Minibinder variants against methionine--tRNA ligase subunit beta

A lysine in a loop of the target stands out at this site, with binder side chains lying against it and the binder's backbone hydrogen bonding to it. The target is methionine--tRNA ligase subunit beta from Oscillospiraceae, and the binder is a helical minibinder of 65 residues. All structures and binding effects here are computed and have yet to be confirmed by experiment.

Target sequence: MEPNELKQEPFKAEIELEDFQKLDFRVCQVVACEEVVKSRNFLKLTVNDGQGERTIMSTIRSYYKPEELVGKKIVVLVNLKPHKFCGVVSEGMLIAVDMPEQDDCKVLFAHDDCPVGQSVS

Starting binder: SEREREARLYNQVAEALRNEDYARASQLINDFEASDEAIAEIMERLFEEYPEQMARLEETMDPWR

A model of the two together, with the target as the first chain:
């Protein structure tokens, strides 16, 4: 394996298992994705969360076209308090790898055969 | 009257940006309801005339990825 030349952030402080268990991560499937007229950075994703649909706003527009995301399975923190961005209420947060030294961001995708709505831990 | 609403939004957002009041600017944009064409026109003007401030406005939302 080639060595990683990128500098890594220091590890965050330790937490208890109880703290981690408060987070509700789910596999969600992207059913629609569109650019948002009120922002140059947001994509608006409509995802199937296994029980219905929800809207996720994500600042990944510079890194992904909508057609690259539709049909994909992603990991979503579904119990984040909703927030409104650019006129749209976001009901969670997708999980991605920030690569700032490469000016990039990579969404974490679940395997195609993962059940939609399945808990992730 | 529609054009008047659009002009008022632009001016209010521009004033908030000049004051570096990004929470106010964001709220004004969030609450404004109009056609996609009208919104796109206002947003294009804001990015053209206040490019640094609009970039900083959008950075305030990066932690909510």
């Amino acid at each position: 394996m080639e060595p990683n030349e990128l500098k890594q952030e220091p590890f965050k402080a330790e937490i208890e298992l109880e703290d981690f268990q408060k987070l509700d991560f789910r596999v969600c499937q992207v059913v629609a994705c569109e650019e948002v007229v009120k922002s140059r950075n947001f994509l608006k994703l409509t995802v199937n969360d296994g029980q219905g649909e929800r809207t996720i706003m994500s600042t990944i527009r510079s890194y992904y076209k909508p057609e690259e995301l539709v049909g994909k399975k992603i990991v979503v923190l579904v119990n984040l308090k909703p927030h409104k961005f650019c006129g749209v209420v976001s009901e969670g947060m997708l999980i991605a790898v920030d690569m700032p030294e490469q000016d990039d961001c990579k969404v974490l995708f679940a395997h195609d055969d993962c059940p939609v709505g399945q808990s992730v831990s | 009257s529609e054009r008047e609403r659009e002009a008022r939004l632009y001016n209010q957002v521009a004033e908030a940006l000049r004051n570096e009041d990004y929470a106010r600017a964001s709220q004004l944009i969030n609450d404004f309801e109009a056609s996609d064409e009208a919104i796109a026109e206002i947003m294009e003007r804001l990015f053209e005339e206040y490019p640094e401030q609009m970039a900083r406005l959008e950075e305030t939302m990066d932690p909510w990825r």

At the start, binder residues Ile29, Asn30, Phe32, Ile39 and Met43 surround that lysine, Lys38. The binder's Phe47 and Glu58 meet the next stretch of the target loop, Ser39 to Asn41, while its Met61 and Trp64 reach an aromatic patch around target Phe85. Each round alters the template, meaning the best design so far, which is replaced only when a variant outranks it.

Round 1 makes Glu58His, and predicted binding is weaker. In the binder's fourth helix, Glu58 hydrogen bonds to target Ser39 and Asn41 and to the backbone of Arg40 and Asn41. Histidine probably cannot match a carboxylate at accepting these bonds, though the variant has no reliable pose to inspect.

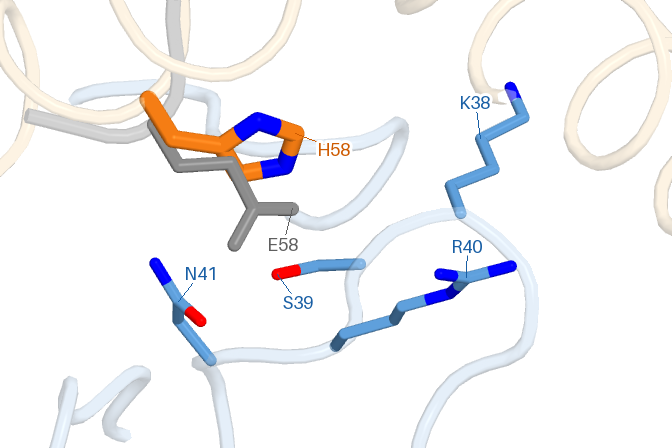
Glu58His beside target Lys38, Ser39, Arg40 and Asn41, with the old side chain gray, the new one orange and target residues blue. Only one of the repeated predictions is pictured each time, with dashes for its possible hydrogen bonds; the discussion ignores those that don't recur across predictions.

Round 2 combines Asn30Trp, Phe32Gln and Glu58Tyr and is far inferior by the score. In the template, Asn30 hydrogen bonds to the backbone of target Cys86 and Gly87, and the backbones of binder Asn30 and Phe32 bond to target Lys38. The variant cannot be placed with confidence, and no single substitution can be blamed.

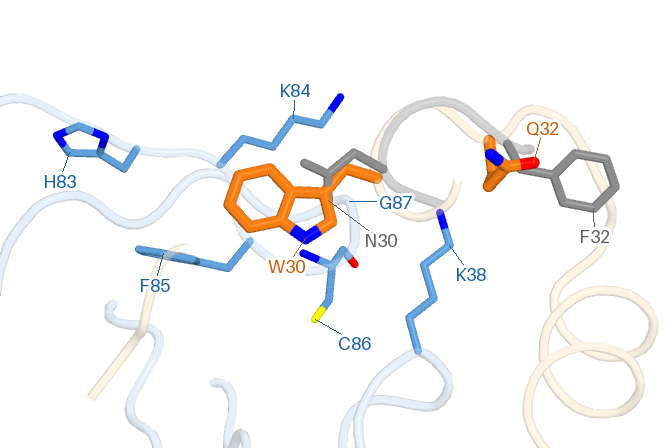
Asn30Trp and Phe32Gln laid onto the template's pose, near target Lys38 and His83 to Gly87.

With Asn30Arg, Asp62Ala and Trp64Arg in round 3, predicted binding weakens. Binder Trp64 normally rests against target His83 and Phe85, whereas binder Asp62 only grazes the target. Losing that ring or the Asn30 amide could explain the decline, but the new pose is uncertain.

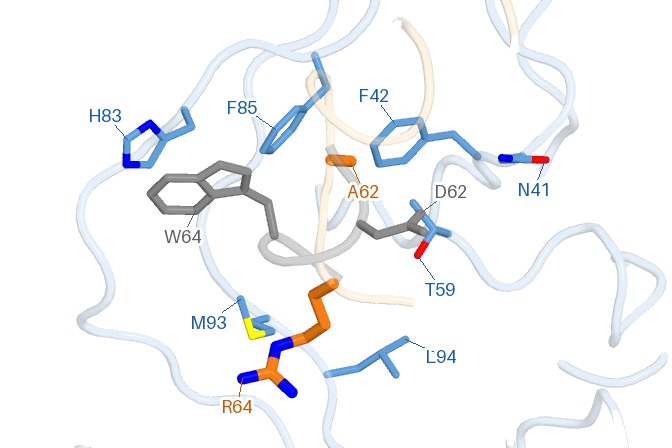
Trp64Arg and Asp62Ala laid onto the template's pose, near target Asn41, Thr59, His83 and Phe85.

Round 4, Trp64Tyr, leaves predicted binding about the same. In the binder's terminal loop, either ring lies against target His83 and Phe85, which suggests that a smaller aromatic face serves this patch equally well. The template keeps tryptophan.

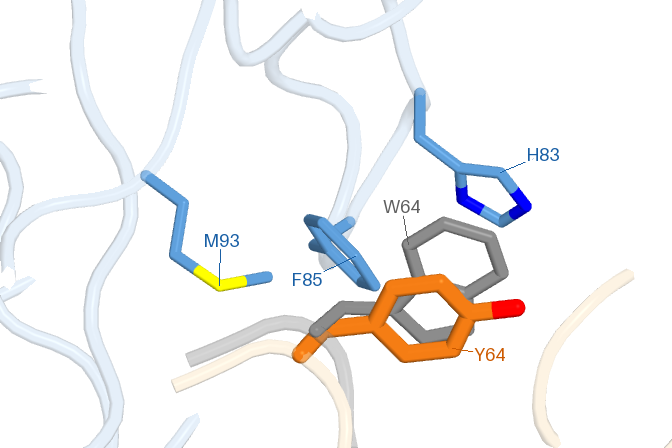
Trp64Tyr with target His83, Phe85 and Met93.

Round 5 makes Phe47Trp, and predicted binding is stronger. This position in the third helix lies against target Arg40 before and after. The larger, electron-rich indole plausibly offers arginine a better surface for packing and cation-pi attraction. Trp47 enters the template.

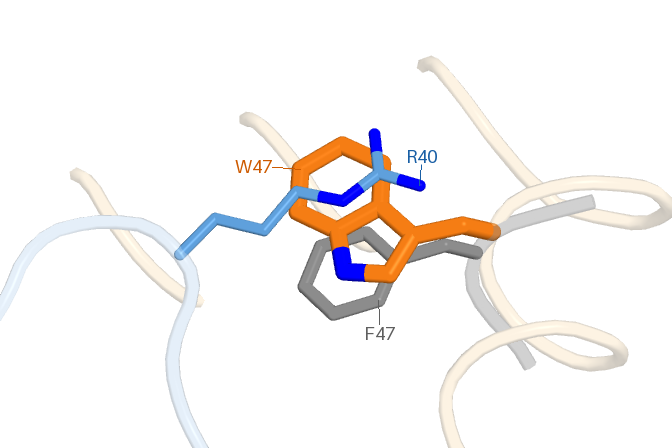
Phe47Trp with target Arg40.

Met61Tyr, in round 6, is inferior by the score. From the fourth helix, methionine touches target Phe42, Phe85 and Cys86, but tyrosine keeps only Phe85. The rigid ring seems to fit less well in this template, despite new contacts from binder Asp62 to target Thr59 and from binder Trp64 to target Met93.

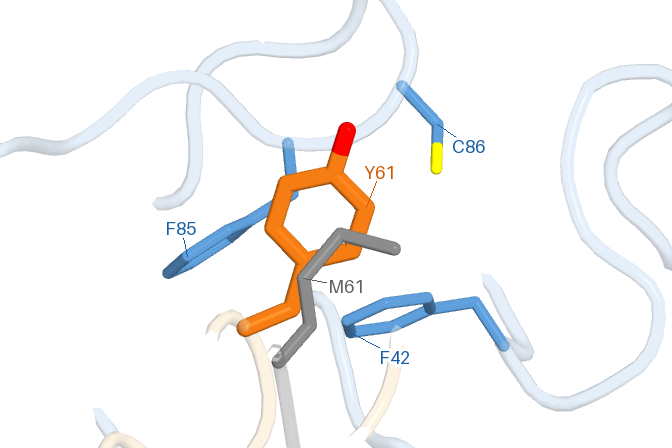
Met61Tyr with target Phe42, Phe85 and Cys86.

Round 7 introduces Ile39Asp, and predicted binding is much weaker. Ile39, in the binder's third helix, sits against target Val37 and Lys38. No dependable pose emerges for aspartate. The position probably needs nonpolar bulk against the valine and the lysine's hydrocarbon stem, even with a positive charge nearby.

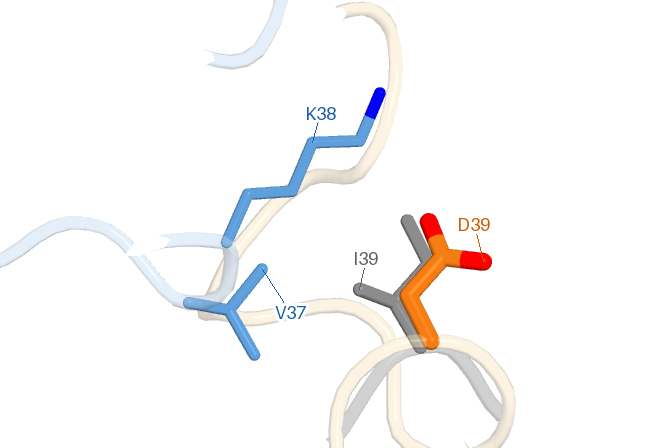
Ile39Asp laid onto the template's pose, beside target Val37 and Lys38.

Together, Met43Glu, Trp47Tyr and Arg65Ile make round 8 far inferior by the score. They replace, respectively, a side chain lying on target Lys38, the indole on target Arg40 and a salt bridge partner of target Asp98. The variant's placement is unresolved, and the effects cannot be separated here.

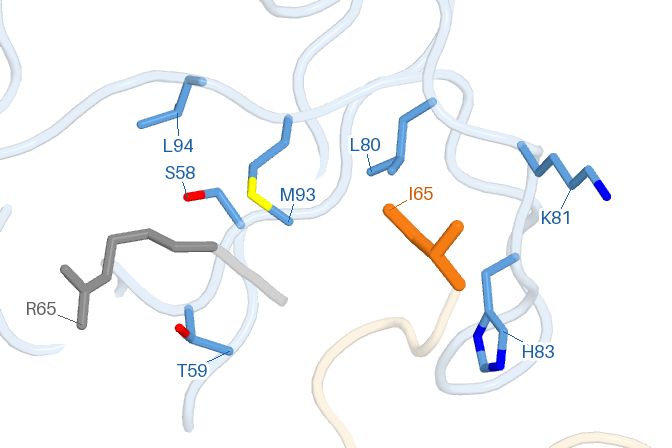
Arg65Ile laid onto the template's pose, near target Ser58, Thr59, Met93 and Leu94.

In round 9, Glu58Phe gives weaker predicted binding. The ring touches target Ser39 and Cys86 but makes none of glutamate's hydrogen bonds. Added packing, of binder Asn30 on target Gly87 and binder Trp64 on target Met93, apparently does not cover that loss.

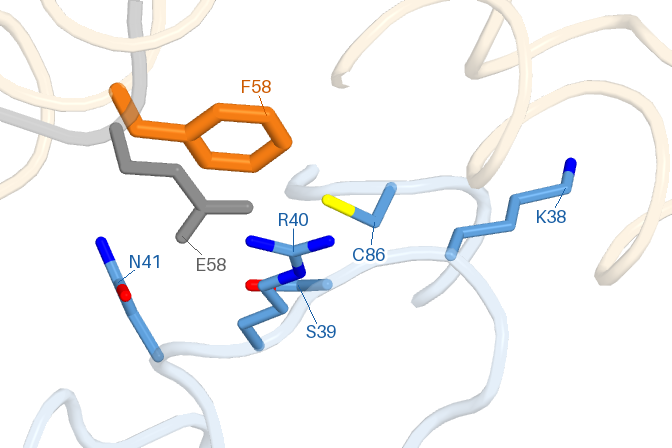
Glu58Phe with target Lys38 to Asn41 and Cys86.

Round 10, Trp47Asn, is inferior by the score. Asparagine still reaches target Arg40, but has far less surface to offer. Binder Glu58 also loses its packing on target Ser39 and its bonds to the backbone of Arg40 and Asn41, so the large ring may help seat this whole loop.

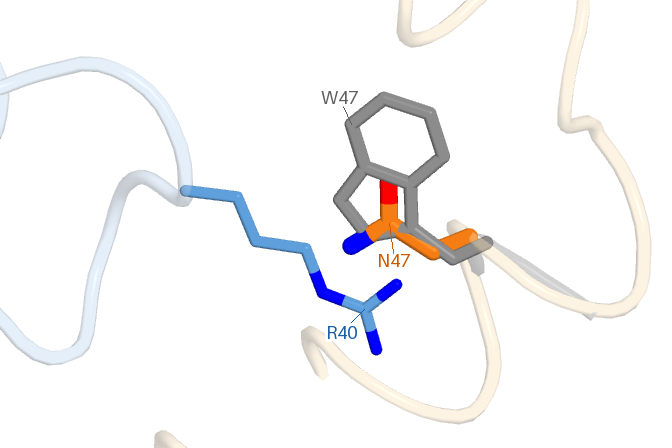
Trp47Asn with target Arg40.

Asp36Thr in round 11 is roughly level with the template by the score. Both side chains, early in the third helix, merely brush target Val37, so little changes at the interface. The template retains Asp36.

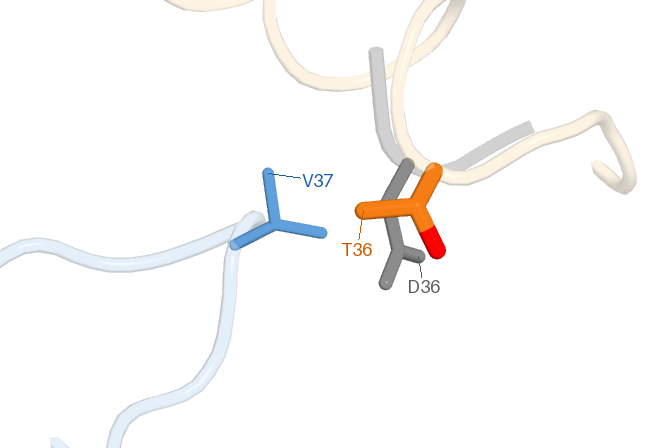
Asp36Thr with target Val37.

Round 12 tries Trp47Asp, and predicted binding is weaker. Aspartate touches target Arg40 and forms a salt bridge with it, yet binder Glu58 again loses its bonds to the loop's backbone. A broad ring appears to be worth more here than a complementary charge.

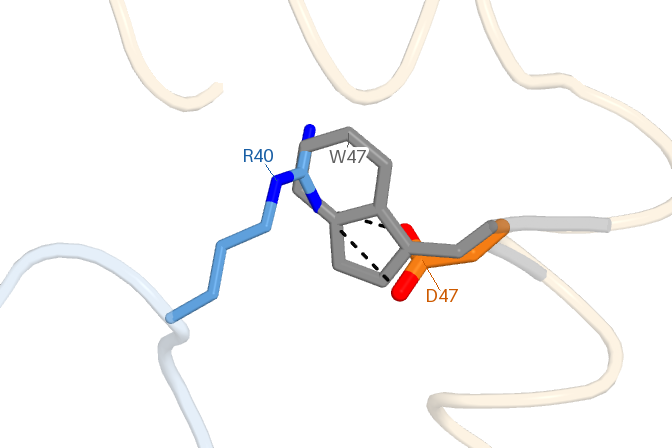
Trp47Asp with target Arg40.

With Ile39Pro, round 13 is inferior by the score. Proline gives up target Val37 and hardly reaches Lys38, and the pose shifts, perhaps because proline also disturbs the helix. Binder Glu44 gains a salt bridge to target Arg40 and binder Arg65 a hydrogen bond to target Thr59, but the backbone of binder Asn30 lets go of the lysine.

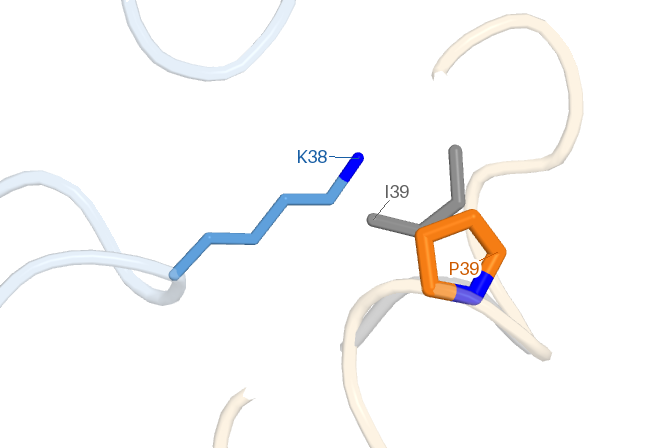
Ile39Pro near target Lys38, with the old binder laid onto the new pose.

Round 14 takes Glu58Tyr alone, and predicted binding weakens. Tyrosine bonds to the backbone of target Lys38 and lies against Ser39, Asn41 and Cys86, while the binder's tail gains contacts with target Thr59 and Met93. The likely cost, as with the other rings tried here, is glutamate's hydrogen bond network.

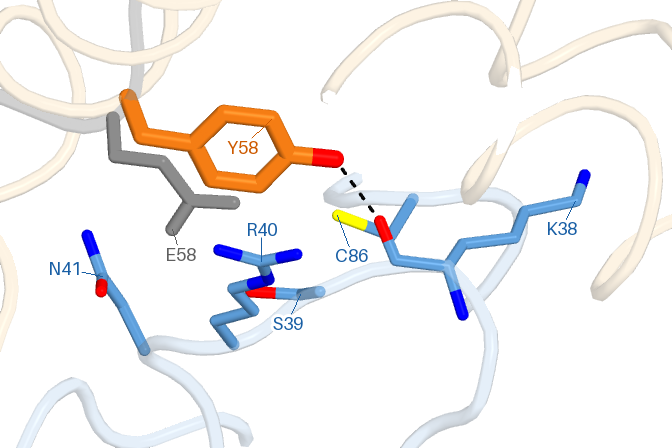
Glu58Tyr with target Lys38 to Asn41 and Cys86.

Arg65Met, in round 15, is superior by the score. The binder's terminal residue trades its salt bridge with target Asp98 for glancing contact with Ser58, Thr59, Ala96 and Cys105. Binder Asp62, Pro63 and Trp64 gain packing on target Thr59, Phe85 and Met93, respectively. A better seated tail may outweigh the bonds that binder Glu58 loses to target Asn41. Met65 joins the template.

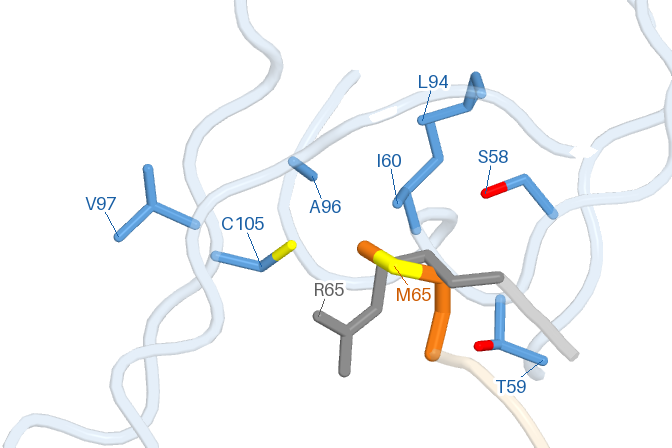
Arg65Met with target Ser58, Thr59, Ala96 and Cys105.

Round 16 makes Asp36Glu, and predicted binding is weaker. The longer acid, like the shorter one, only skims target Val37. The contacts do not explain the difference.

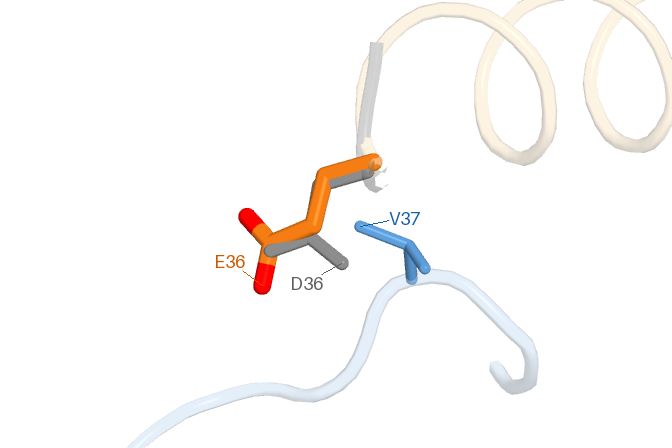
Asp36Glu with target Val37.

Round 17 groups Asn30Asp, Trp47Tyr and Met65Arg and is inferior by the score. Aspartate keeps the hydrogen bonds at position 30, tyrosine adds one to the backbone of target Arg40, and arginine restores the salt bridge to target Asp98. Packing on target Lys84 and Ser39 is lost. Undoing the previous gain at position 65 may contribute, but its share is not isolated.

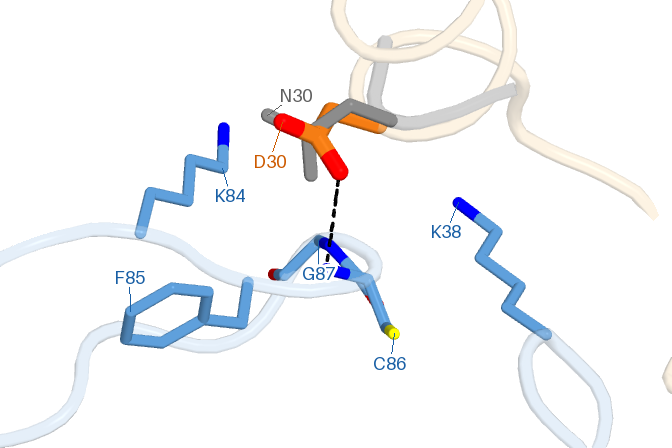
Asn30Asp with target Lys38 and Lys84 to Gly87.

Round 18 groups Leu9Phe, Glu59Ala and Met61Tyr, and predicted binding is much stronger. Binder positions 9 and 59 have no lasting target contact before or after. Tyrosine now covers target Phe42, Phe85 and Cys86, where this template's methionine misses Phe85. Binder Glu58 regains a bond to the backbone of target Asn41, and binder Met65 settles on target Asp98 and Cys105, although binder Asp62 and Pro63 lose contacts. Since Met61Tyr alone is unfavorable in round 6, its fit may depend on the surrounding sequence, and no one substitution earns the credit. All three pass into the template.

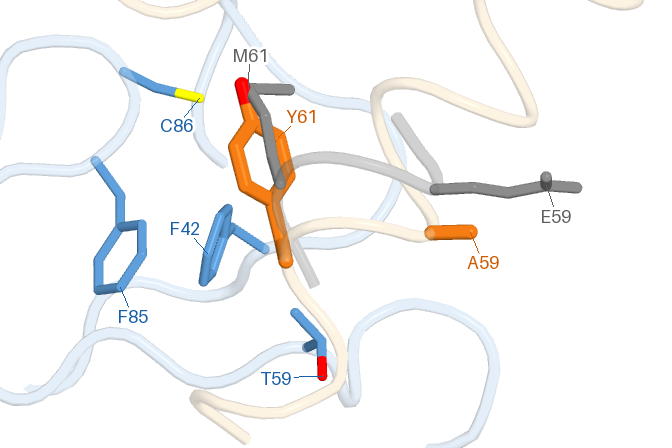
Met61Tyr and Glu59Ala with target Phe42, Thr59, Phe85 and Cys86.

In round 19, Met43Glu is far inferior by the score. Methionine in the third helix flanks target Lys38, and the glutamate variant has no trustworthy pose. As at binder position 39, an acid seems a poor replacement for nonpolar contact along the lysine.

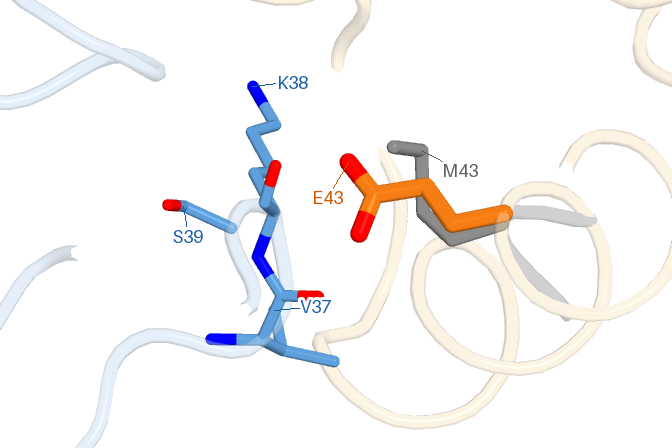
Met43Glu laid onto the template's pose, near target Val37, Lys38 and Ser39.

The best design of the series comes from round 18 and carries Leu9Phe, Phe47Trp, Glu59Ala, Met61Tyr and Arg65Met. Its predicted binding is much stronger than that of the starting binder, and its interface is modelled with confidence.

Final binder: SEREREARFYNQVAEALRNEDYARASQLINDFEASDEAIAEIMERLWEEYPEQMARLEATYDPWM

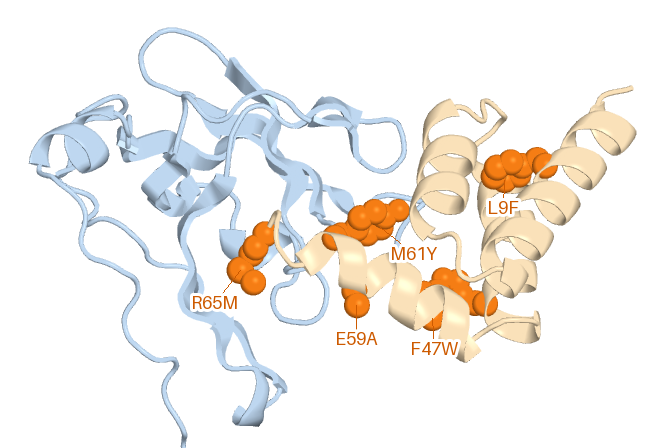
The final complex, with the target pale blue, the binder pale orange and side chains that differ from the start as orange spheres.

The predictions favor a binder that grips the target loop from Val37 to Asn41. Target Lys38 is held by nonpolar side chains at binder positions 29, 39 and 43 and by backbone hydrogen bonds from positions 29 and 32. Tryptophan at binder position 47 is the best partner tried for target Arg40, and glutamate at 58 is preferred for bonding to the loop. Binder Asn30 links to the target backbone around Cys86, though it is never varied alone.

On the patch around target Phe85, the predictions accept tryptophan or tyrosine at binder position 64 and prefer methionine to arginine at neighboring 65. Tyrosine at 61 is favored only in the design that also has Phe9, Ala59 and Met65. They argue against acids at binder positions 39, 43 and 47, however inviting the target's positive charges look, and against proline at 39, rings at 58 and glutamate at 36.